Interviewer: The target is a YppE family protein from Neobacillus: MDHSLPMMSEKLLSFNHFMLKKYEETKESGMEGDFFNEVKPFADSVKEINDSWRAAALDWIGRERPKNLHPNQIDTVHDHMEQLSVQAFYPQTSRKRFLDASKSIEYVLTVLLNHLNK

The starting design is an 83-residue minibinder: PEERVRRIARKYGYEPQLPLILELFERFAETRDPDYIFFIAAILQAGSDDPRPLISREEIERLVAEGQYAELYERLFEGFEND

Modelled complex:
């Protein structure tokens, strides 16, 4: 495996920021993404990192037992990353639901990275 | 599943995405690749105000691997047809 947990966590955070920007562009334009040329390739790229990240993060939590970071938060981030990587491209996506999910991703990744950078 | 998705599209305002969703169903029928069902589920959930969880990607993969397509479609449309 060529990716470390800190590196994958940073990448997911970068994806989350990209998805926020994409979502605002989608809402402003009212134009959905091109599924086969834009949406699916992006979602597939996210999945590759997201699946590896989830496995590594759960393993790390099991070994290190960090404060204020639980396996269900990892699973929640994993689910949010999967959904938002598609939904950022569709203007009907609820703004409150999207932003709340994105904030949850940011919080958990930030907490995890704080632990990893000690 | 075409008639069901047309009804959901009218209810939630997904008519512009309907041709894509139908194409994804056709690709699933031809390949049995569970990713097509995952993308359908994600698109359907985008416009819902209901925070209920979608059928998980892992559950989609399991039902496809076990050949339980009738259950898969029931789980996919669950929550969109109950009003």
């Amino acid at each position: 495996m060529d990716h470390s947990l800190p590196m994958m966590s940073e990448k997911l955070l970068s994806f989350n920021h990209f998805m926020l920007k994409k979502y605002e562009e989608t809402k402003e334009s009212g134009m959905e993404g091109d599924f086969f040329n834009e949406v699916k390739p992006f979602a597939d790229s996210v999945k590759e990192i997201n699946d590896s990240w989830r496995a590594a993060a759960l393993d790390w939590i099991g070994r290190e037992r960090p404060k204020n970071l639980h396996p269900n938060q990892i699973d929640t981030v994993h689910d949010h990353m999967e959904q938002l990587s598609v939904q950022a491209f569709y203007p009907q996506t609820s703004r409150k639901r999207f932003l709340d999910a994105s904030k949850s991703i940011e919080y958990v990744l930030t907490v995890l990275l704080n632990h990893l950078n000690k | 599943p075409e008639e069901r998705v047309r009804r959901i599209a009218r209810k939630y305002g997904y008519e512009p995405q309907l041709p894509l969703i139908l194409e994804l169903f056709e690709r699933f029928a031809e390949t049995r690749d569970p990713d097509y069902i995952f993308f359908i589920a994600a698109i359907l959930q985008a416009g819902s105000d209901d925070p209920r969880p979608l059928i998980s990607r892992e559950e989609i993969e399991r039902l496809v691997a076990e050949g339980q397509y009738a259950e898969l479609y029931e789980r996919l449309f669950e929550g969109f047809e109950n009003d």

Where do they meet?

Designer: Mainly, binder helices 2 and 3 cover the target's Phe35, Phe36, Val86 and Tyr90, with polar contacts to its Glu32, Gln87, Gln92 and Arg97. Every structure and every gain, loss or tie here is computed, not measured. Each candidate is built on the best design so far and replaces it only if predicted to do better.

Interviewer: With P16L/R27Y, does the binder become less sticky?

Designer: Yes, it's predicted to be less sticky, so the start stays. Both helix 2 positions keep their target partners, 16 grazing Glu32 and 27 lying against Phe36. Packing on target Tyr90 and Val86 thins elsewhere, for no obvious reason.

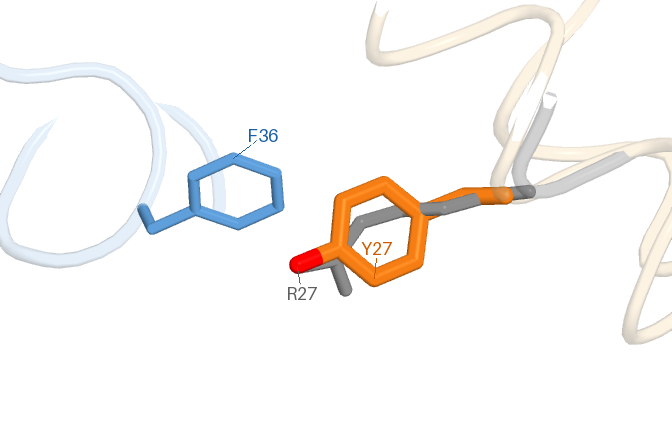
R27Y beside target Phe36, with the old side chain gray, the new one orange and target residues blue. In every panel, a dashed line is a polar contact in that particular model; the text follows the consensus of the predictions, so the two can differ.

Interviewer: Does P1M/F38V leave affinity intact?

Designer: Predicted affinity actually increases, and both swaps carry forward. Position 1 makes no lasting contact either way. In helix 3, the smaller Val38 keeps target Glu82 but loses Val86, while binder Gln45 gains a hydrogen bond to target Gln83. Neither swap can take sole credit.

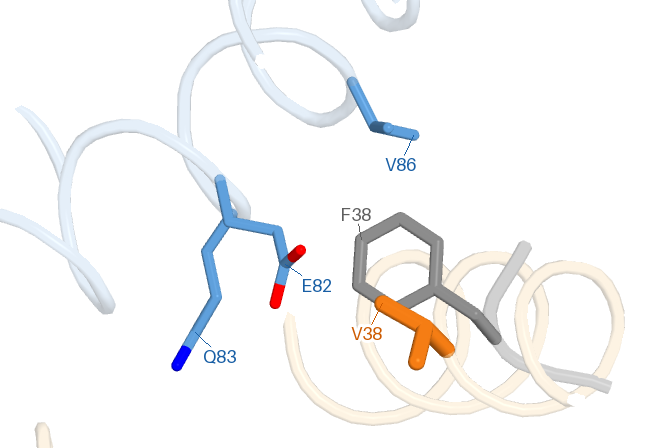
F38V beside target Glu82, Gln83 and Val86.

Interviewer: Claim: E23M/I43S is predicted to beat the best design so far. Agree or disagree?

Designer: Disagree; it's predicted to bind far worse, with no reliable placement. Binder Glu23 normally rests on target Phe36, and Ile43 on target Tyr90. Small, polar serine may leave that tyrosine poorly covered.

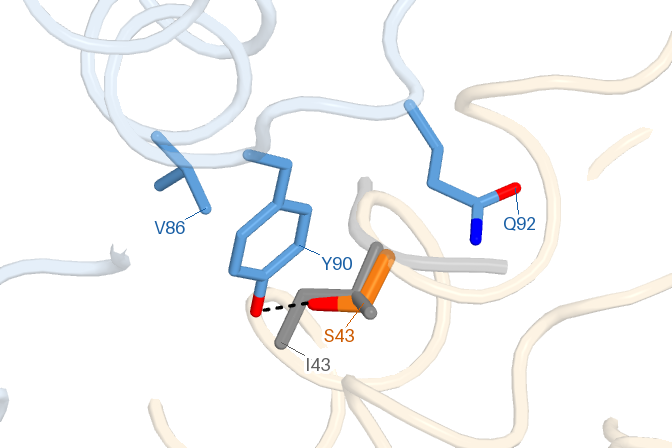
I43S beside target Val86, Tyr90 and Gln92.

Interviewer: Does A42V/D49S make the binder less sticky?

Designer: Yes, much less, by prediction. Val42 adds target Gln83 and Gln87 to alanine's packing on Val86, possibly crowding the site. In the binder's loop, Ser49 loses aspartate's hydrogen bond to target Ser94 and its contact with Lys96.

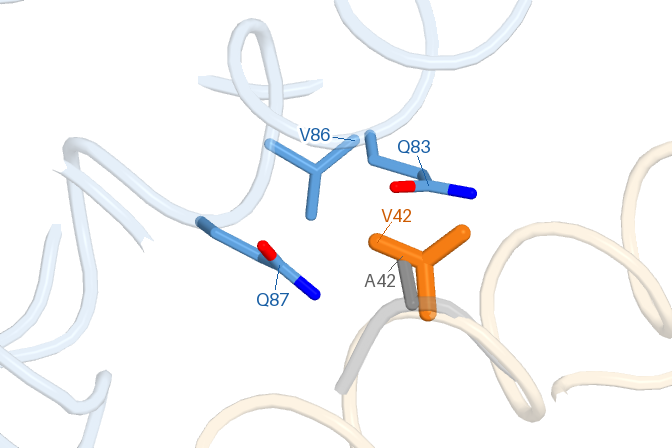
A42V beside target Gln83, Val86 and Gln87.

Interviewer: Does affinity survive P51D/R52Y?

Designer: Yes, modelled affinity is about the same, and neither swap is kept. These loop positions only skim target Arg97 before and after, with Asp51 also brushing target His80, so they probably contribute little.

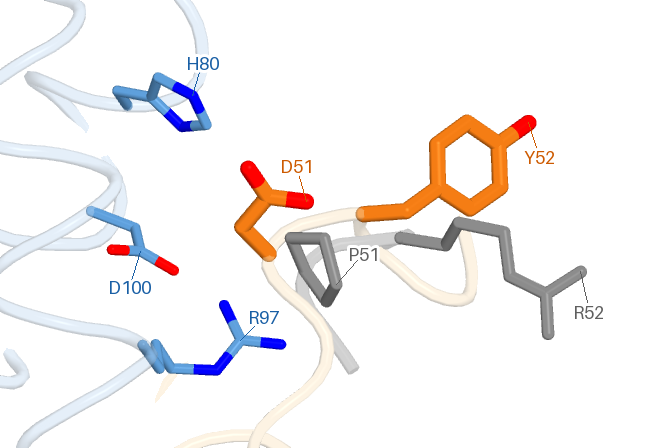
P51D/R52Y beside target His80, Arg97 and Asp100.

Interviewer: Claim: Q17V/D49E improves predicted binding. Agree?

Designer: Disagree; the prediction is about equal, so nothing carries forward. Val17 still touches target Tyr90, and Glu49 target Lys96. Hydrogen bonds to the target's Glu32, Gln92 and Ser94 disappear, suggesting they are dispensable here.

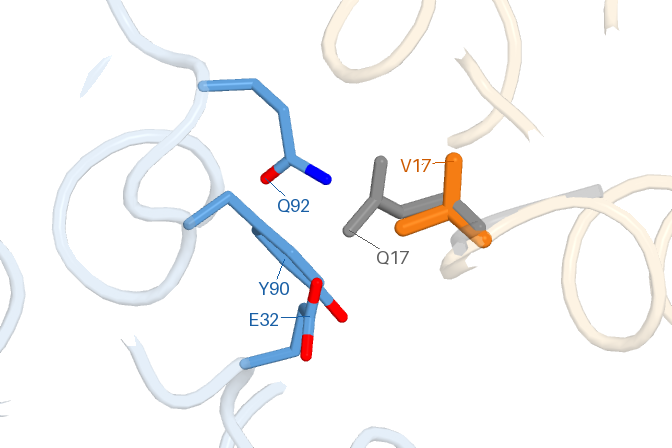
Q17V beside target Glu32, Tyr90 and Gln92.

Interviewer: Is the Q17K/V38P candidate less sticky?

Designer: Yes, the predicted loss is large. Lys17 trades glutamine's hydrogen bonds for a salt bridge to target Glu32. Pro38 still meets target Glu82, but proline lacks a backbone amide hydrogen and may distort helix 3.

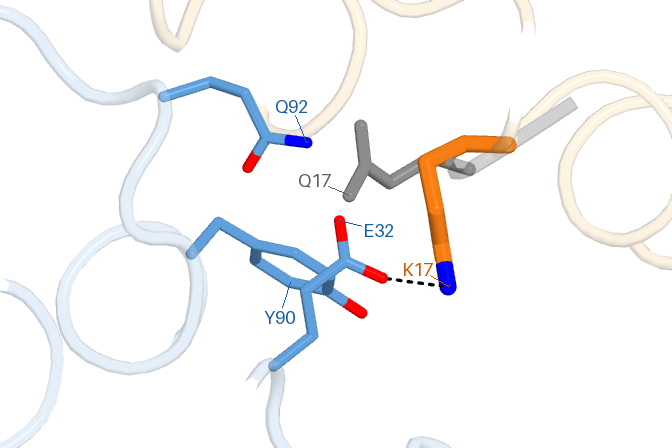
Q17K beside target Glu32, Tyr90 and Gln92.

Interviewer: Does A46H/P51Y leave affinity intact?

Designer: No, computed affinity drops sharply. Position 46 shifts from target Gln87 toward Gln92, and Tyr51, like proline, only skims the surface. Binder Ile43 loses target Tyr90, so the added bulk may displace helix 3.

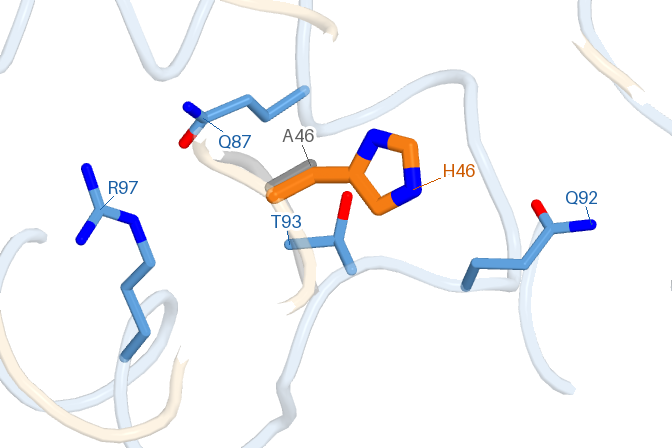
A46H beside target Gln87, Gln92, Thr93 and Arg97.

Interviewer: Claim: L24Y/G47F is a better binder in the model. Agree?

Designer: Disagree; it's modelled as far worse, without a convincing bound arrangement. Binder Leu24 normally fits against target Phe35 and Phe36, while Gly47 lies just off the target's loop around Thr93. Two added rings may simply not fit.

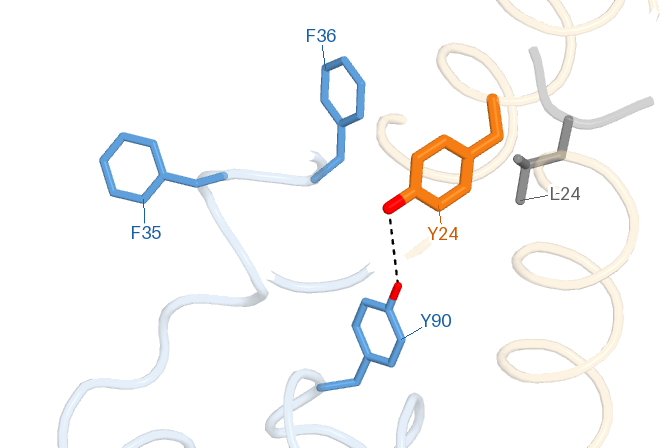
L24Y beside target Phe35, Phe36 and Tyr90.

Interviewer: Does stickiness fall with D49E/D50L?

Designer: Yes, it's predicted to fall steeply. Glu49 loses target Ser94 and Lys96, and Leu50 loses a backbone hydrogen bond to target Arg97. Since D49E is tolerated alongside Q17V, I suspect the leucine or the combination.

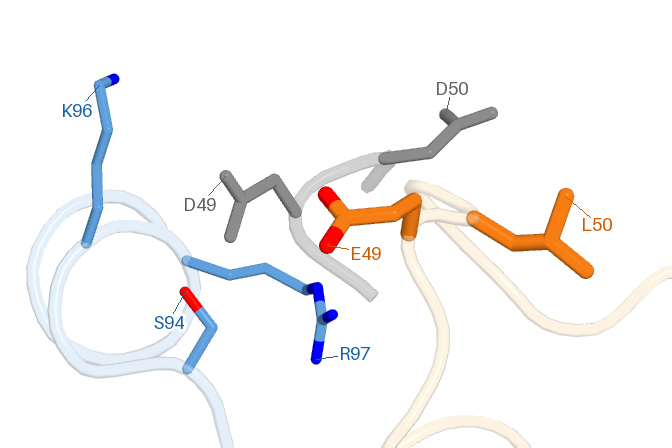
D49E/D50L beside target Ser94, Lys96 and Arg97.

Interviewer: Does L24V/S48Q preserve affinity?

Designer: No, expected affinity drops. Gln48 retains serine's backbone bond to target Arg97. The shorter Val24 reaches target Phe35 but no longer Phe36, which binder Leu20 also loses. Poorer coverage of that ring is a plausible cause.

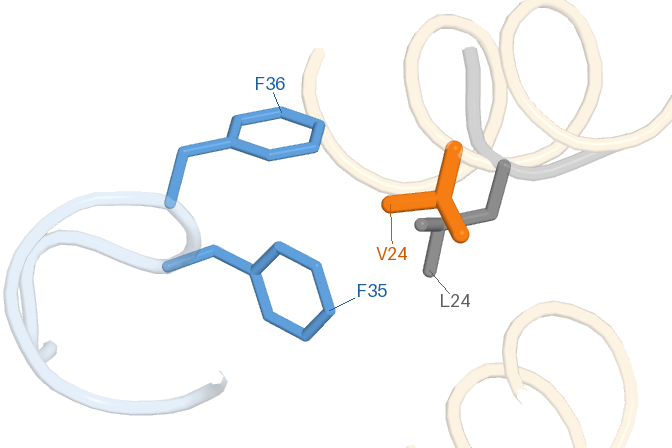
L24V beside target Phe35 and Phe36.

Interviewer: Claim: E23K/Q45H strengthens predicted binding. Your view?

Designer: I disagree; predicted binding weakens. Lys23 stays against target Phe36. His45 keeps target Arg97 but loses glutamine's hydrogen bond to Gln83. That bond also vanishes in the neutral Q17V/D49E candidate, so it's an incomplete explanation.

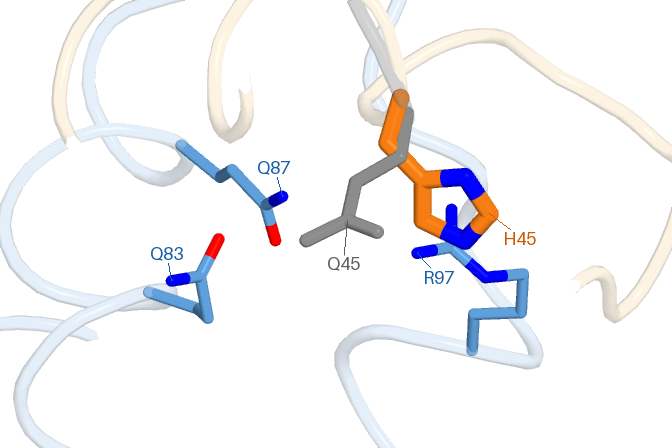
Q45H beside target Gln83, Gln87 and Arg97.

Interviewer: With I43E/Q45M, is the binder less sticky?

Designer: Yes, far less in the prediction, which finds no trustworthy pose. Glutamate puts a charge where Ile43 meets target Tyr90, and methionine can't replace Gln45's hydrogen bond to target Gln83. Either could contribute.

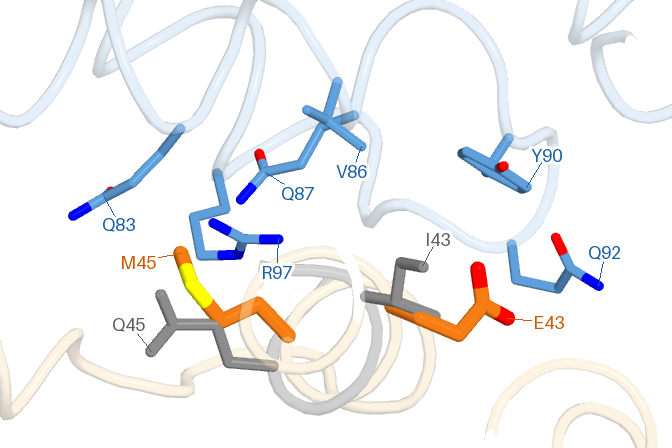
I43E/Q45M beside target Gln83, Val86, Gln87, Tyr90, Gln92 and Arg97.

Interviewer: Is affinity intact after L20D/A42G?

Designer: No, predicted affinity plunges. Asp20 loses target Phe36 and sets a charge against Phe35, probably a poor substitute for greasy leucine. Gly42 keeps the backbone bond to target Gln87 but has no methyl group to offer Val86.

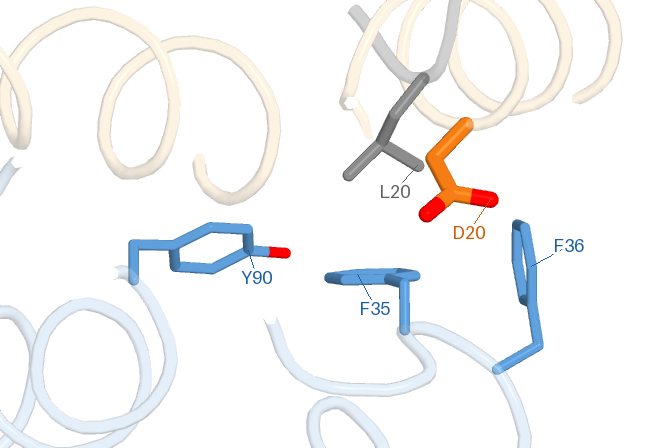
L20D beside target Phe35, Phe36 and Tyr90.

Interviewer: Claim: A42L/R57W is expected to bind better. Agree?

Designer: Disagree; it's expected to bind much worse. Trp57, in helix 4, lies against target Lys47 and Glu82 but forfeits arginine's salt bridge to the latter. Leu42 adds contact with target Gln83, perhaps crowding the site again.

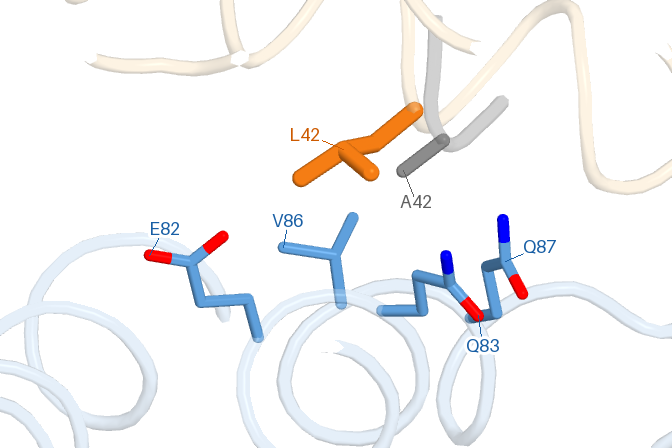
A42L beside target Glu82, Gln83, Val86 and Gln87.

Interviewer: With A46Y/D50W, does the binder become less sticky?

Designer: Yes, it's predicted to be far less sticky. Tyr46 keeps alanine's contacts with target Gln87, Thr93 and Ser94, while Trp50 loses the backbone bond to target Arg97. Binder Gln45 also loses its bond to target Gln83 and its packing against Arg97. The two large rings may disturb the fit where helix 3 runs into the loop.

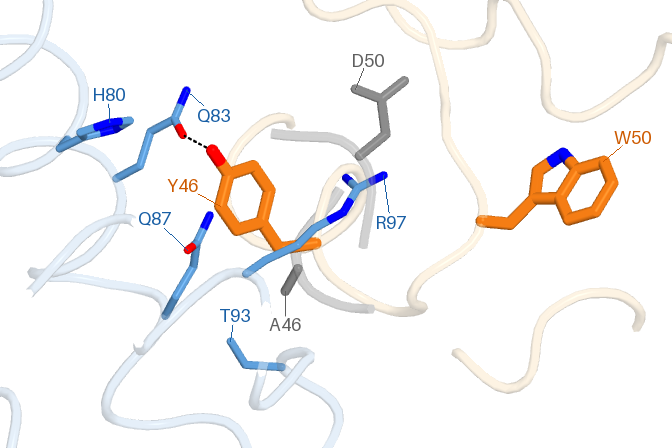
A46Y/D50W beside target His80, Gln83, Gln87, Thr93 and Arg97.

Interviewer: Does A42K/S48L leave affinity intact?

Designer: No, computed affinity falls. Lys42 gains a salt bridge to target Glu82, but Leu48 loses the backbone bond to target Arg97, and binder Gln45 loses contacts too. The new charge pair apparently can't compensate.

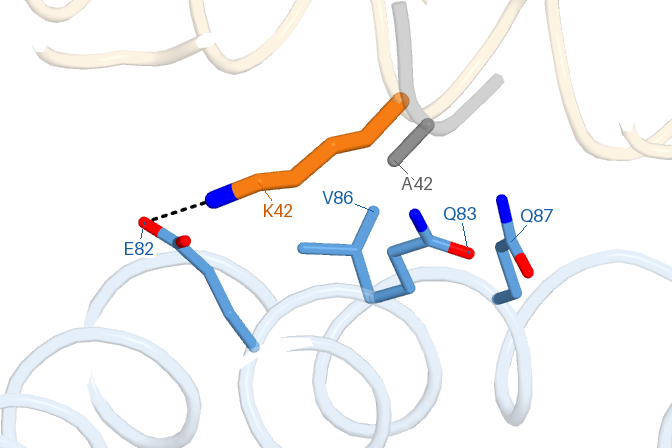
A42K beside target Glu82, Gln83, Val86 and Gln87.

Interviewer: Claim: Y14M/D50S improves predicted binding. Agree or disagree?

Designer: Agree, it's predicted to bind better, making this the best design so far. Where Tyr14 in helix 2 only brushes target Gln92, Met14 settles against both it and target Tyr90, perhaps because methionine is more flexible. Binder Gly13 gains a backbone bond to that glutamine, and Ile43 reaches target Phe35. Ser50 gives up the backbone bond to target Arg97, though the two swaps' effects can't be separated.

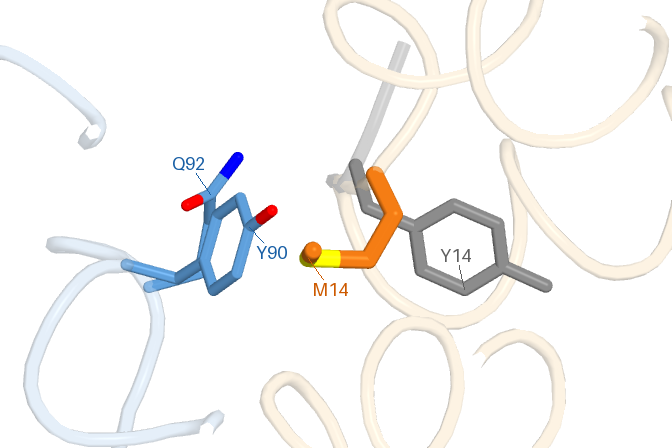
Y14M beside target Tyr90 and Gln92.

Interviewer: Does I8L/V38F make the binder less sticky?

Designer: No, it's predicted to become stickier, and both swaps stay. Position 8, in helix 1, has no lasting target contact with either side chain. The restored Phe38 keeps target Glu82 and regains Val86, a suitable nonpolar partner for its ring. Yet removing that ring also comes with a gain in P1M/F38V, so the accompanying swaps or the changed surroundings may matter. The contacts don't settle it.

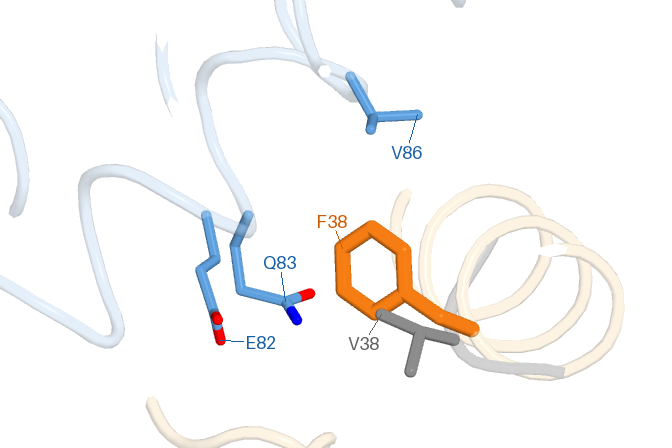
V38F beside target Glu82, Gln83 and Val86.

Interviewer: Which design is best overall?

Designer: That last candidate: MEERVRRLARKYGMEPQLPLILELFERFAETRDPDYIFFIAAILQAGSDSPRPLISREEIERLVAEGQYAELYERLFEGFEND

It differs from the start by P1M/I8L/Y14M/D50S and is predicted to bind far better, with a confidently modelled interface.

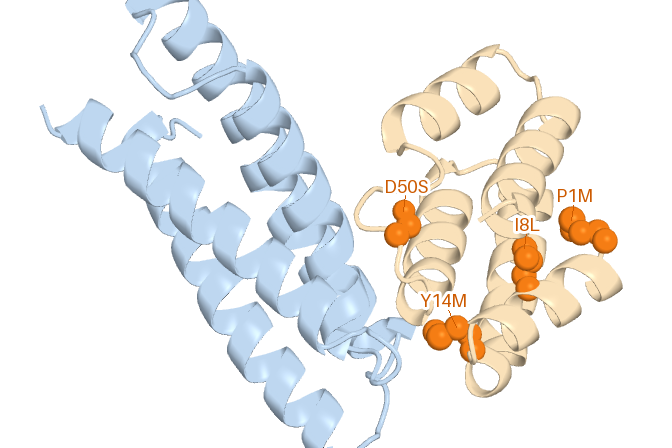
The whole final complex, with the target pale blue, the binder pale orange and the side chains that differ from the start as orange spheres.

Interviewer: So what does this target want from a binder?

Designer: The swaps all come in pairs, so lessons about single positions are inferences. The predictions favor nonpolar cover for the target's aromatic patch: binder Leu20 and Leu24 on target Phe35 and Phe36, and binder Met14 and Ile43 on target Tyr90. Binder Phe39, never varied, spans target Phe35 and Val86. Position 38 accepts phenylalanine or valine.

They also favor small residues where helix 3 approaches the target, namely Ala42, Ala46 and Gly47. Around these, they favor keeping polar Gln45 and Ser48 near target Arg97, serine or aspartate at binder position 50, and Arg57 beside target Glu82.

They disfavor charged or small polar side chains at binder positions 20 and 43, valine or tyrosine at 24, proline at 38, either shrinking or enlarging Ala42, and bulk at 46, 47 or 50. A new salt bridge is no guarantee either: both candidates that add one are predicted to bind worse.